Let us begin with the starting design, a 74-residue minibinder, and how it sat on the immunity protein Imm1 from Lachnospiraceae.

The target sequence, possibly one domain of the protein: MIVKKALYDEWKSNINYGGIVQVTSWDEVEKLIYSLDGLKHTQVIFTDEEEDSLICIGGGNEGFYNVYITLDDNESFYDLVNPYGRNDKVLHLVTGGQLGDFEEEICVTIDMVLLAAKTFCMEGVVEEDLTWNYRK

The starting design: MKLKRIDIPYYALPSILFRLSHKPGVRAYLRVDEDGNVYVTVEVDGKEEVVARVPAKEAERITERTLNGFEVIE

The predicted pose of the binder on its target:
Amino acid sequence: MIVKKALYDEWKSNINYGGIVQVTSWDEVEKLIYSLDGLKHTQVIFTDEEEDSLICIGGGNEGFYNVYITLDDNESFYDLVNPYGRNDKVLHLVTGGQLGDFEEEICVTIDMVLLAAKTFCMEGVVEEDLTWNYRK
Amino acid sequence: MKLKRIDIPYYALPSILFRLSHKPGVRAYLRVDEDGNVYVTVEVDGKEEVVARVPAKEAERITERTLNGFEVIE
């Protein structure tokens, strides 16, 4: 597994008690993803020690998530696309404690999240069987 | 964290702030200019440098709540 650590949040009122944990297996990664509920846990980042490549997963609001990958420390971004989502419809997600307007086309379900995360965490690449929007 | 590009999408803002909060010796700030651009800055040795920006049009996507645990300076 190319990722070594996870940065997670944990909100109690307006205070984030989240932190950094080392991860060594897919099971640990999967557990952290399933903890996202858009309320107490609203964002998890999986990355290497240098934090040059990462996947950021946010939300959990009613089964919807936002996922992005950067392979170059925020110089460019791959946004995971929901092929059934519309670009003229907005969902409201909480990611990293921040409420934002997300176009439905970048609001994905848990099955897409797990596929994207597994390929990235194990291989350090975007999952080619999913659709990504690239932005620089 | 090595930031080579200033502009970021609005949804990357919380992750960058959270990652900076774990860097020893680094103080990070959130600054908003009069046009609505949102900047992440860091202070090293009394000098403040911009490391990321959410352009004003992107920042309009942020509807409620600022990140707790970071200094917000307008």

Nothing you will hear was measured; every structure and every effect on binding was computed.

The binder laid its first helix across the target's strands. Near one end, its Y11 and A12 met the target's Y68 and F77; further along, its F18 and R19 rested on the target's L7. A second stretch, binder residues 61 to 64, ran beside target residues 98 to 103, making backbone hydrogen bonds. Each mutant was built on, and compared with, the best design to that point, which I will call the working design.

## Mutant 1

The predicted effect of K4R and F18M on binding was strongly favorable. In the first helix, M18 kept the old ring's contacts with the target's L7 and Y8, gave up G19, and reached D9 and Q43. A flexible methionine may have fitted that surface better than a rigid ring. In the opening loop, R4 added a salt bridge to the target's E75, which lysine had only rested against. We cannot divide the credit, and both substitutions entered the working design.

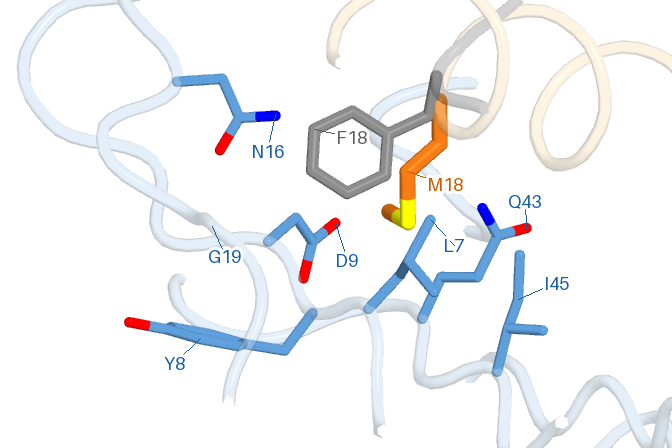
F18M, with the old side chain gray, the new one orange, and target residues including L7, Y8, D9 and Q43 blue. These views use one predicted model apiece and draw its polar contacts as dashes; some don't hold up in repeat predictions, and the text doesn't count them.

## Mutant 2

With I62L and T63R, the computed outcome for engagement of the target was an improvement. In the loop after the second helix, L62 lay against the target's Q98 as isoleucine had. R63 kept the backbone hydrogen bond to the target's L99, added one to Q98, packed against L99 and D101, and paired with the charge of D101. That long, positive side chain plausibly helped, although it was not tested alone and the binder's R4 lost its salt bridge. Both substitutions were carried forward.

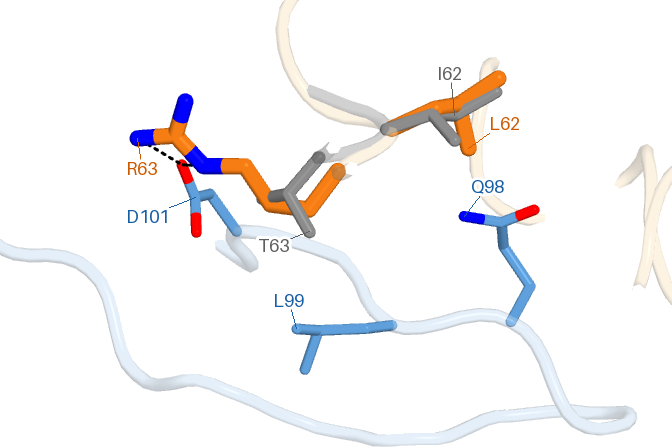
T63R and I62L beside the target's Q98, L99 and D101.

## Mutant 3

Carrying I16V and T66I, the binder was predicted to bind like the working design. Position 16, in the first helix, only grazed the target's N74 either way. Loop residue I66 found the target's V94 and L99, where threonine had no stable contact, but this brought no net gain. Neither substitution was kept.

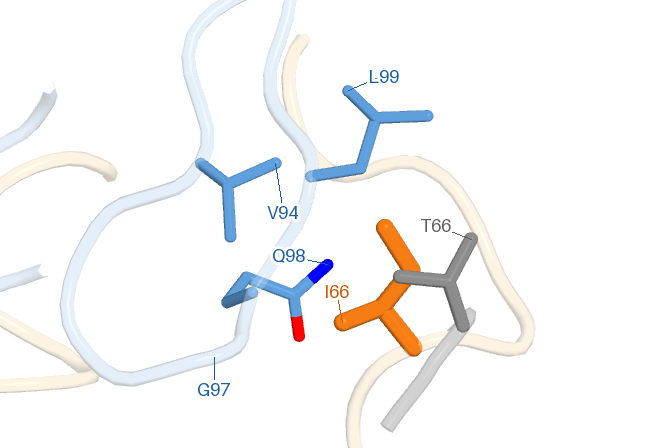
T66I with the target's V94, G97, Q98 and L99.

## Mutant 4

The modelled effect of H22F and N68L was neutral. At the end of the first helix, F22 covered the target's L7, G19 and I20, as histidine had, and added G18. Loop residue L68 merely brushed the target around W11 and G97. The working design stayed.

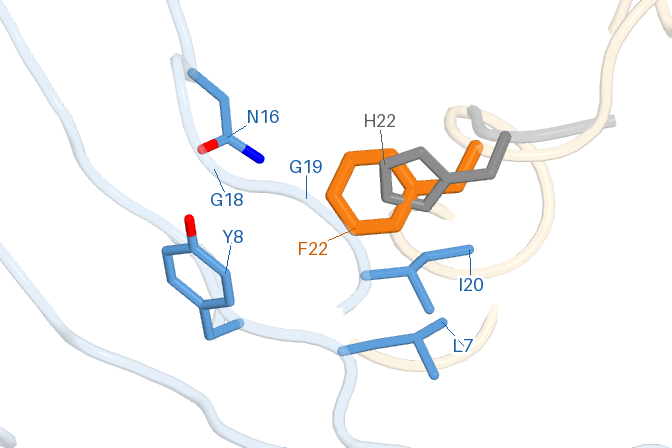
H22F near the target's L7, G18, G19 and I20.

## Mutant 5

Pairing H22F with T66I produced no change in predicted engagement. F22 repeated its contacts, while I66 now touched the target's G97 instead, suggesting that it had no single preferred seat. The pair was set aside.

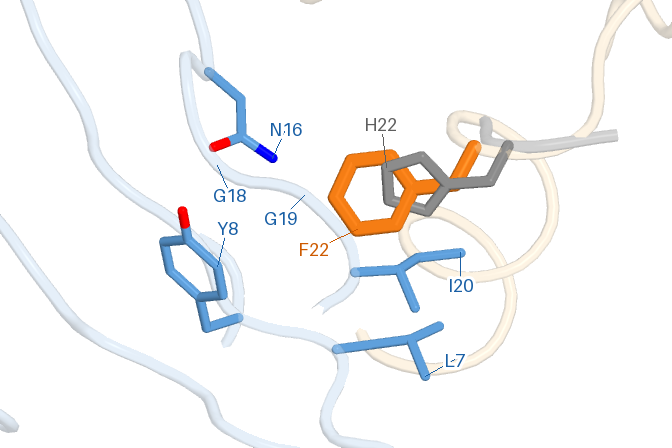
H22F and its target neighbors, including L7, G19 and I20.

## Mutant 6

With H22F and L67P, the binder was expected to bind about as well as the working design. F22 again added the target's G18. In the loop, proline gave up leucine's packing against the target's W11 and only skimmed G97. Either both substitutions mattered little or they cancelled, and neither was retained.

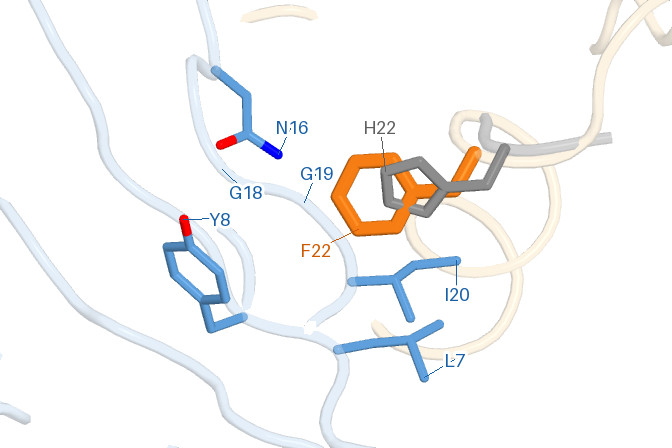
H22F alongside target residues including G18, G19 and I20.

## Mutant 7

The effect of A28P and L30I on computed binding was neutral. Both positions lay in the binder's first strand, with no lasting target contact before or after, so the working design stood.

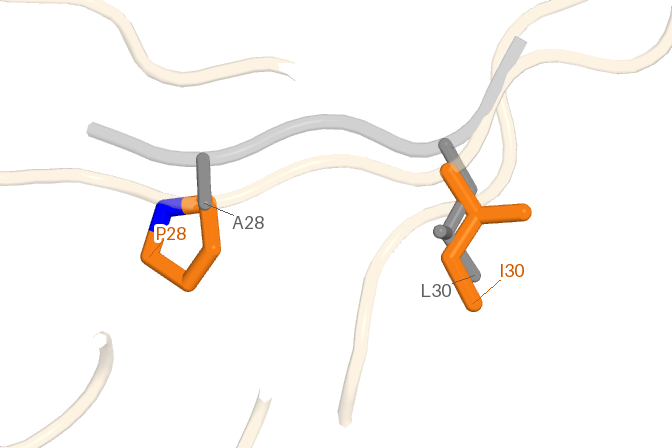
A28P and L30I, with no target residue near enough to draw.

## Mutant 8

For I16N and F70T, the predicted outcome was a large loss, and the mutant was dropped. It could not be placed reliably on the target. The binder's I16 had hardly met the target's N74, and loop residue F70 had no steady partner, so lost contacts do not explain this. Perhaps making hydrophobic residues polar disturbed the binder's own fold.

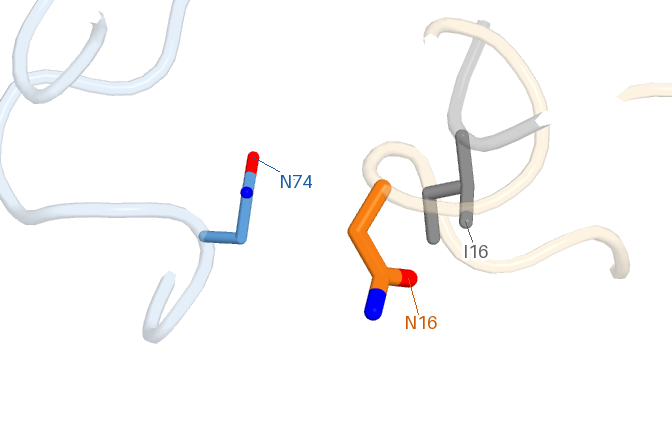
I16N with the target's N74.

## Mutant 9

Carrying P9Q and S15W, the binder was predicted to bind far worse, with no trustworthy pose. P9, just before the first helix, had rested on the target's F77 and R135. Within the helix, S15 had touched the target's I45 and hydrogen-bonded to Y68. Tryptophan may have been too bulky there, though losing the proline could also have been responsible. Both were rejected.

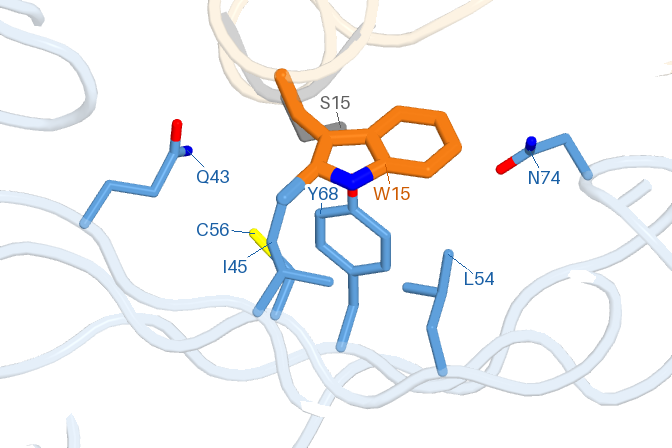
S15W among target residues including Q43, I45 and Y68.

## Mutant 10

The computed effect of Y11I and R19V, both in the first helix, was severely detrimental. I11 still touched the target's Y68 and F102 but lost I106 and the hydrogen bond to D79, which isoleucine's side chain cannot make. V19 kept only the target's L7, surrendering I45, L54 and the salt bridges to E51 and D73. Both original residues combined packing with a polar tip, which probably suited these mixed surfaces, and both stayed.

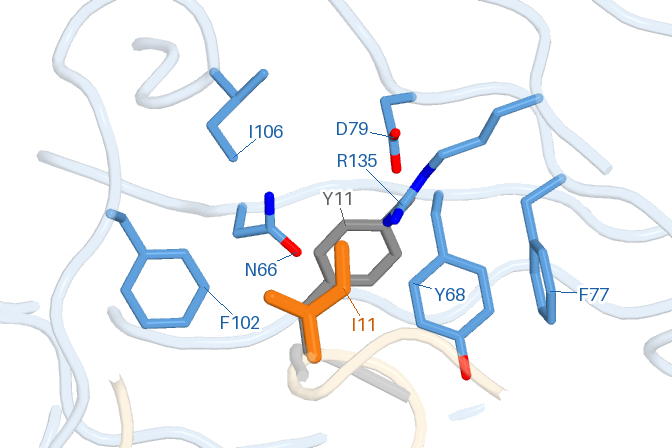
Y11I with target residues including Y68, D79, F102 and I106.

## Mutant 11

The outcome of L3E and P9I for modelled engagement was a large loss, again without a dependable pose. In the binder's opening loop, L3 had no stable target contact, whereas P9 had packed against the target's F77 and R135. Proline's compact ring and constrained backbone may both have mattered, although L3E could have contributed. Neither was adopted.

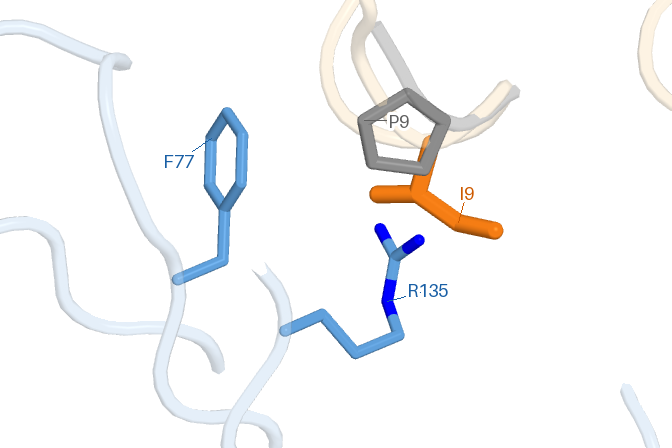
P9I beside the target's F77 and R135.

## Mutant 12

With P9K and S15V, the binder was expected to bind far worse than the working design. K9 let go of the target's F77 and R135, and the binder's A12 and E58 lost contacts with that same patch. V15 packed against the target's I45, C56 and Y68 but could not make serine's hydrogen bond. The pair was discarded. Each replacement of P9 had fared badly, though always alongside another substitution.

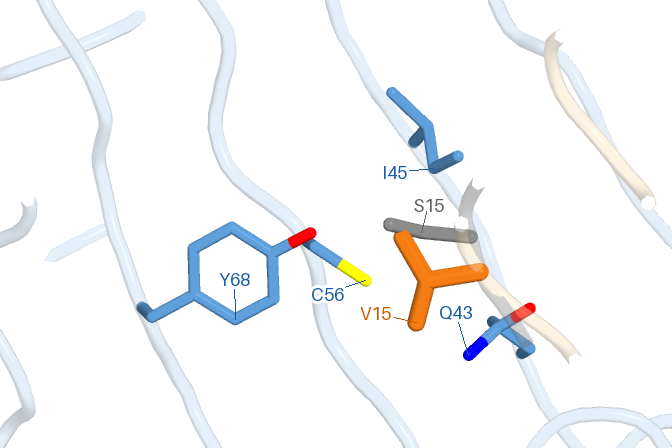
S15V with the target's Q43, I45, C56 and Y68.

## Mutant 13

The predicted effect of M1K and L62M was strongly detrimental. At the binder's tip, K1 lost only a glancing contact with the target's D73, and M62 still lay against the target's Q98. The binder's P14 lost a backbone hydrogen bond to the target's Q43, but the contacts do not explain so large a drop. The working design remained.

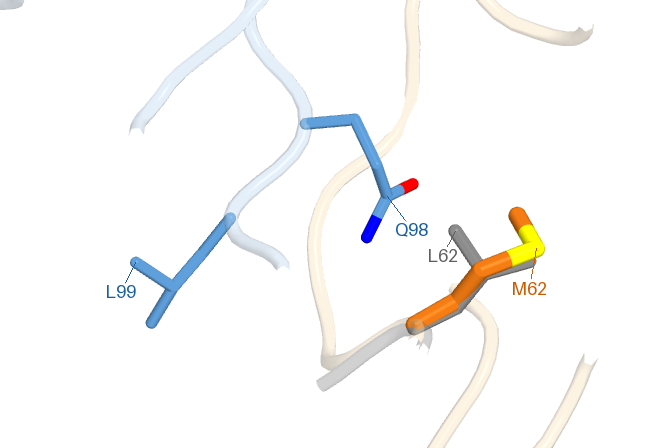
L62M near the target's Q98 and L99.

## Mutant 14

For H22L and E58D, the computed outcome was a loss. L22 preserved histidine's contacts with the target's L7, G19 and I20. In the second helix, D58 kept the negative charge but lost the salt bridge to the target's R135, presumably because it was too short. That was the likelier cause, and neither substitution went forward.

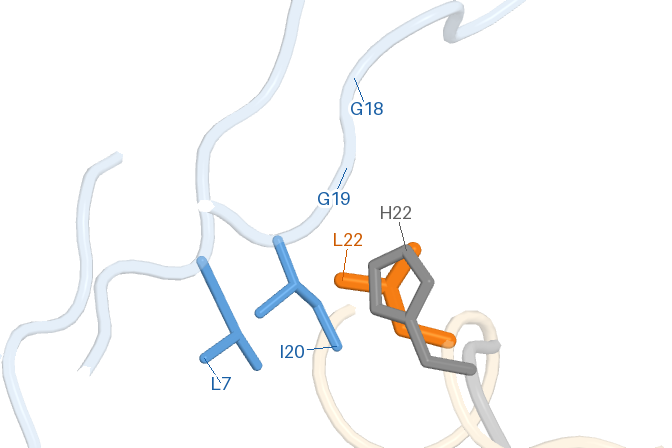
H22L with the target's L7, G18, G19 and I20.

## Mutant 15

Carrying Y10V and A12N in the first helix, the binder was predicted to bind much worse. V10 lost tyrosine's packing against the target's F102 and its hydrogen bond to E103. N12 gained a hydrogen bond to the target's R135 but left F77, as did the binder's P9. A larger, polar residue may have sat poorly on the aromatic patch that alanine fitted. Both were rejected.

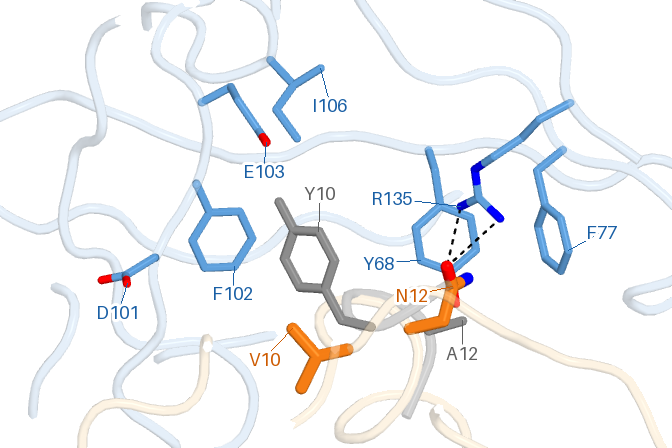
A12N and Y10V with target residues including Y68, F77, F102 and R135.

## Mutant 16

The effect of E58Y and L62P on modelled binding was highly unfavorable. Uncharged Y58 could not form the salt bridge to the target's R135. P62 came away from the target's Q98, and the binder's R61 lost its backbone hydrogen bond to the target's D101, so proline may have distorted this stretch. Neither was kept.

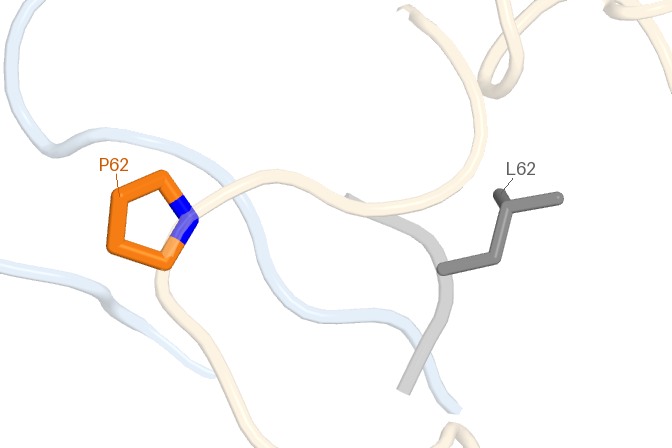
L62P, with the old binder laid onto the new pose and no target residue near enough to draw.

## Mutant 17

The outcome of R5D and R63K was no change in predicted engagement. Binder loop position 5 had no steady target contact with either charge. K63 lost the hydrogen bond to the target's Q98 but kept the backbone bond to L99, the packing and the salt bridge to D101. Either long, positive residue seemed to serve, and the working design was left alone.

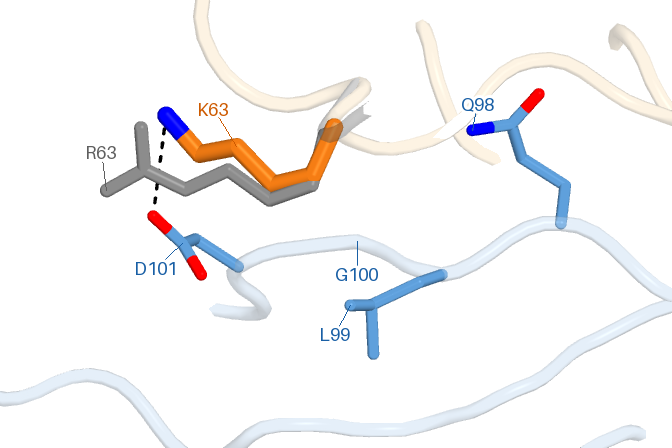
R63K beside the target's Q98, L99, G100 and D101.

## Mutant 18

With A12D and R61K, the binder was expected to bind far worse. D12 formed a salt bridge with the target's R135 but left Y68, as did the binder's Y11, echoing the trouble with asparagine at position 12. In the second helix, K61 kept its backbone bond to the target's D101 but lost arginine's packing and its salt bridge to E103. Either substitution could have been costly, and both were dropped.

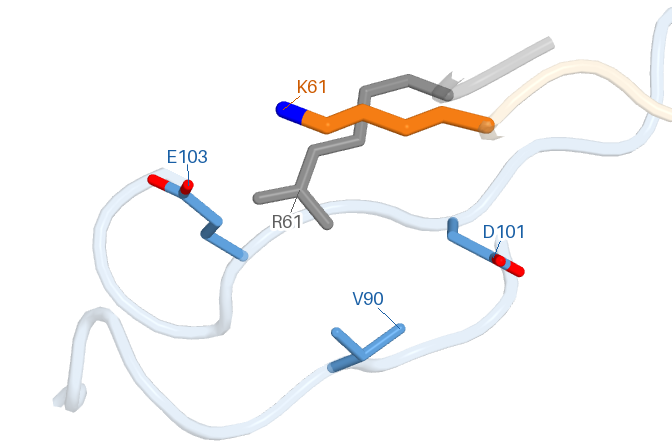
R61K with the target's V90, D101 and E103.

## Mutant 19

The computed effect of R4F and R5E was detrimental. In the binder's opening loop, F4 lost only a faint contact with the target's E75, and position 5 still had no stable partner, so the contacts say little. Since R5D had been tolerated, losing the positive charge at position 4, near an acidic target loop, may have mattered more. The pair was not retained.

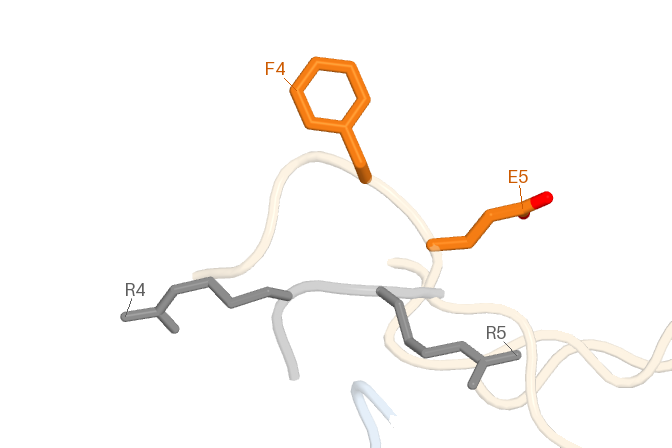
R5E and R4F, with the old binder laid onto the new pose and no target residue near enough to draw.

## What the target wanted

The best design overall was mutant 2, carrying K4R, F18M, I62L and T63R. It had a confidently modelled interface and was predicted to bind far better than the starting design.

Its sequence: MKLRRIDIPYYALPSILMRLSHKPGVRAYLRVDEDGNVYVTVEVDGKEEVVARVPAKEAERLRERTLNGFEVIE

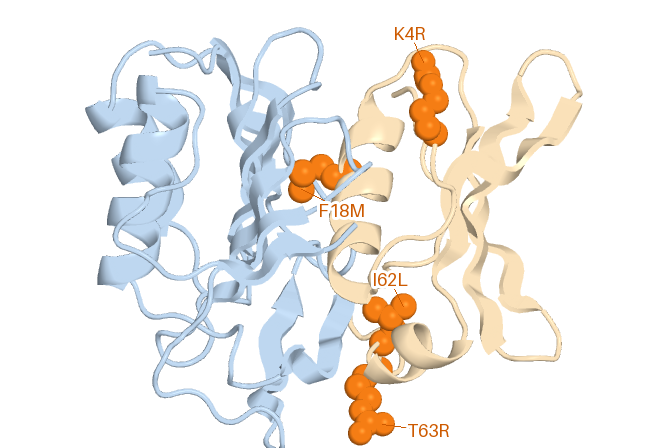
The final complex, with the target pale blue, the binder pale orange, and side chains that differ from the start as orange spheres.

Because substitutions came in pairs, the lessons for individual positions are inferences. Along the binder's first helix, the predictions favored P9 leading in against the target's F77, tyrosines at 10 and 11 to pack and hydrogen-bond around the target's F102, E103 and D79, and small residues, A12 and S15, against the target's Y68. They favored a flexible M18 over the target's L7, and R19 reaching the target's E51 and D73. Binder position 22 accepted histidine or phenylalanine.

In the second stretch, they favored glutamate at 58 for the target's R135, arginine at 61 for its E103, leucine at 62 against its Q98, and arginine or lysine at 63 for its D101, all with the backbone hydrogen bonds intact.

The predictions argued against replacing the binder's P9, putting bulk at 15, larger polar residues at 12 or proline at 62, shortening side chains that reached charged partners, and stripping the charge from position 4 or the hydrophobic character from 16 and 70. Extra hydrophobic contact at the edges brought no predicted gain.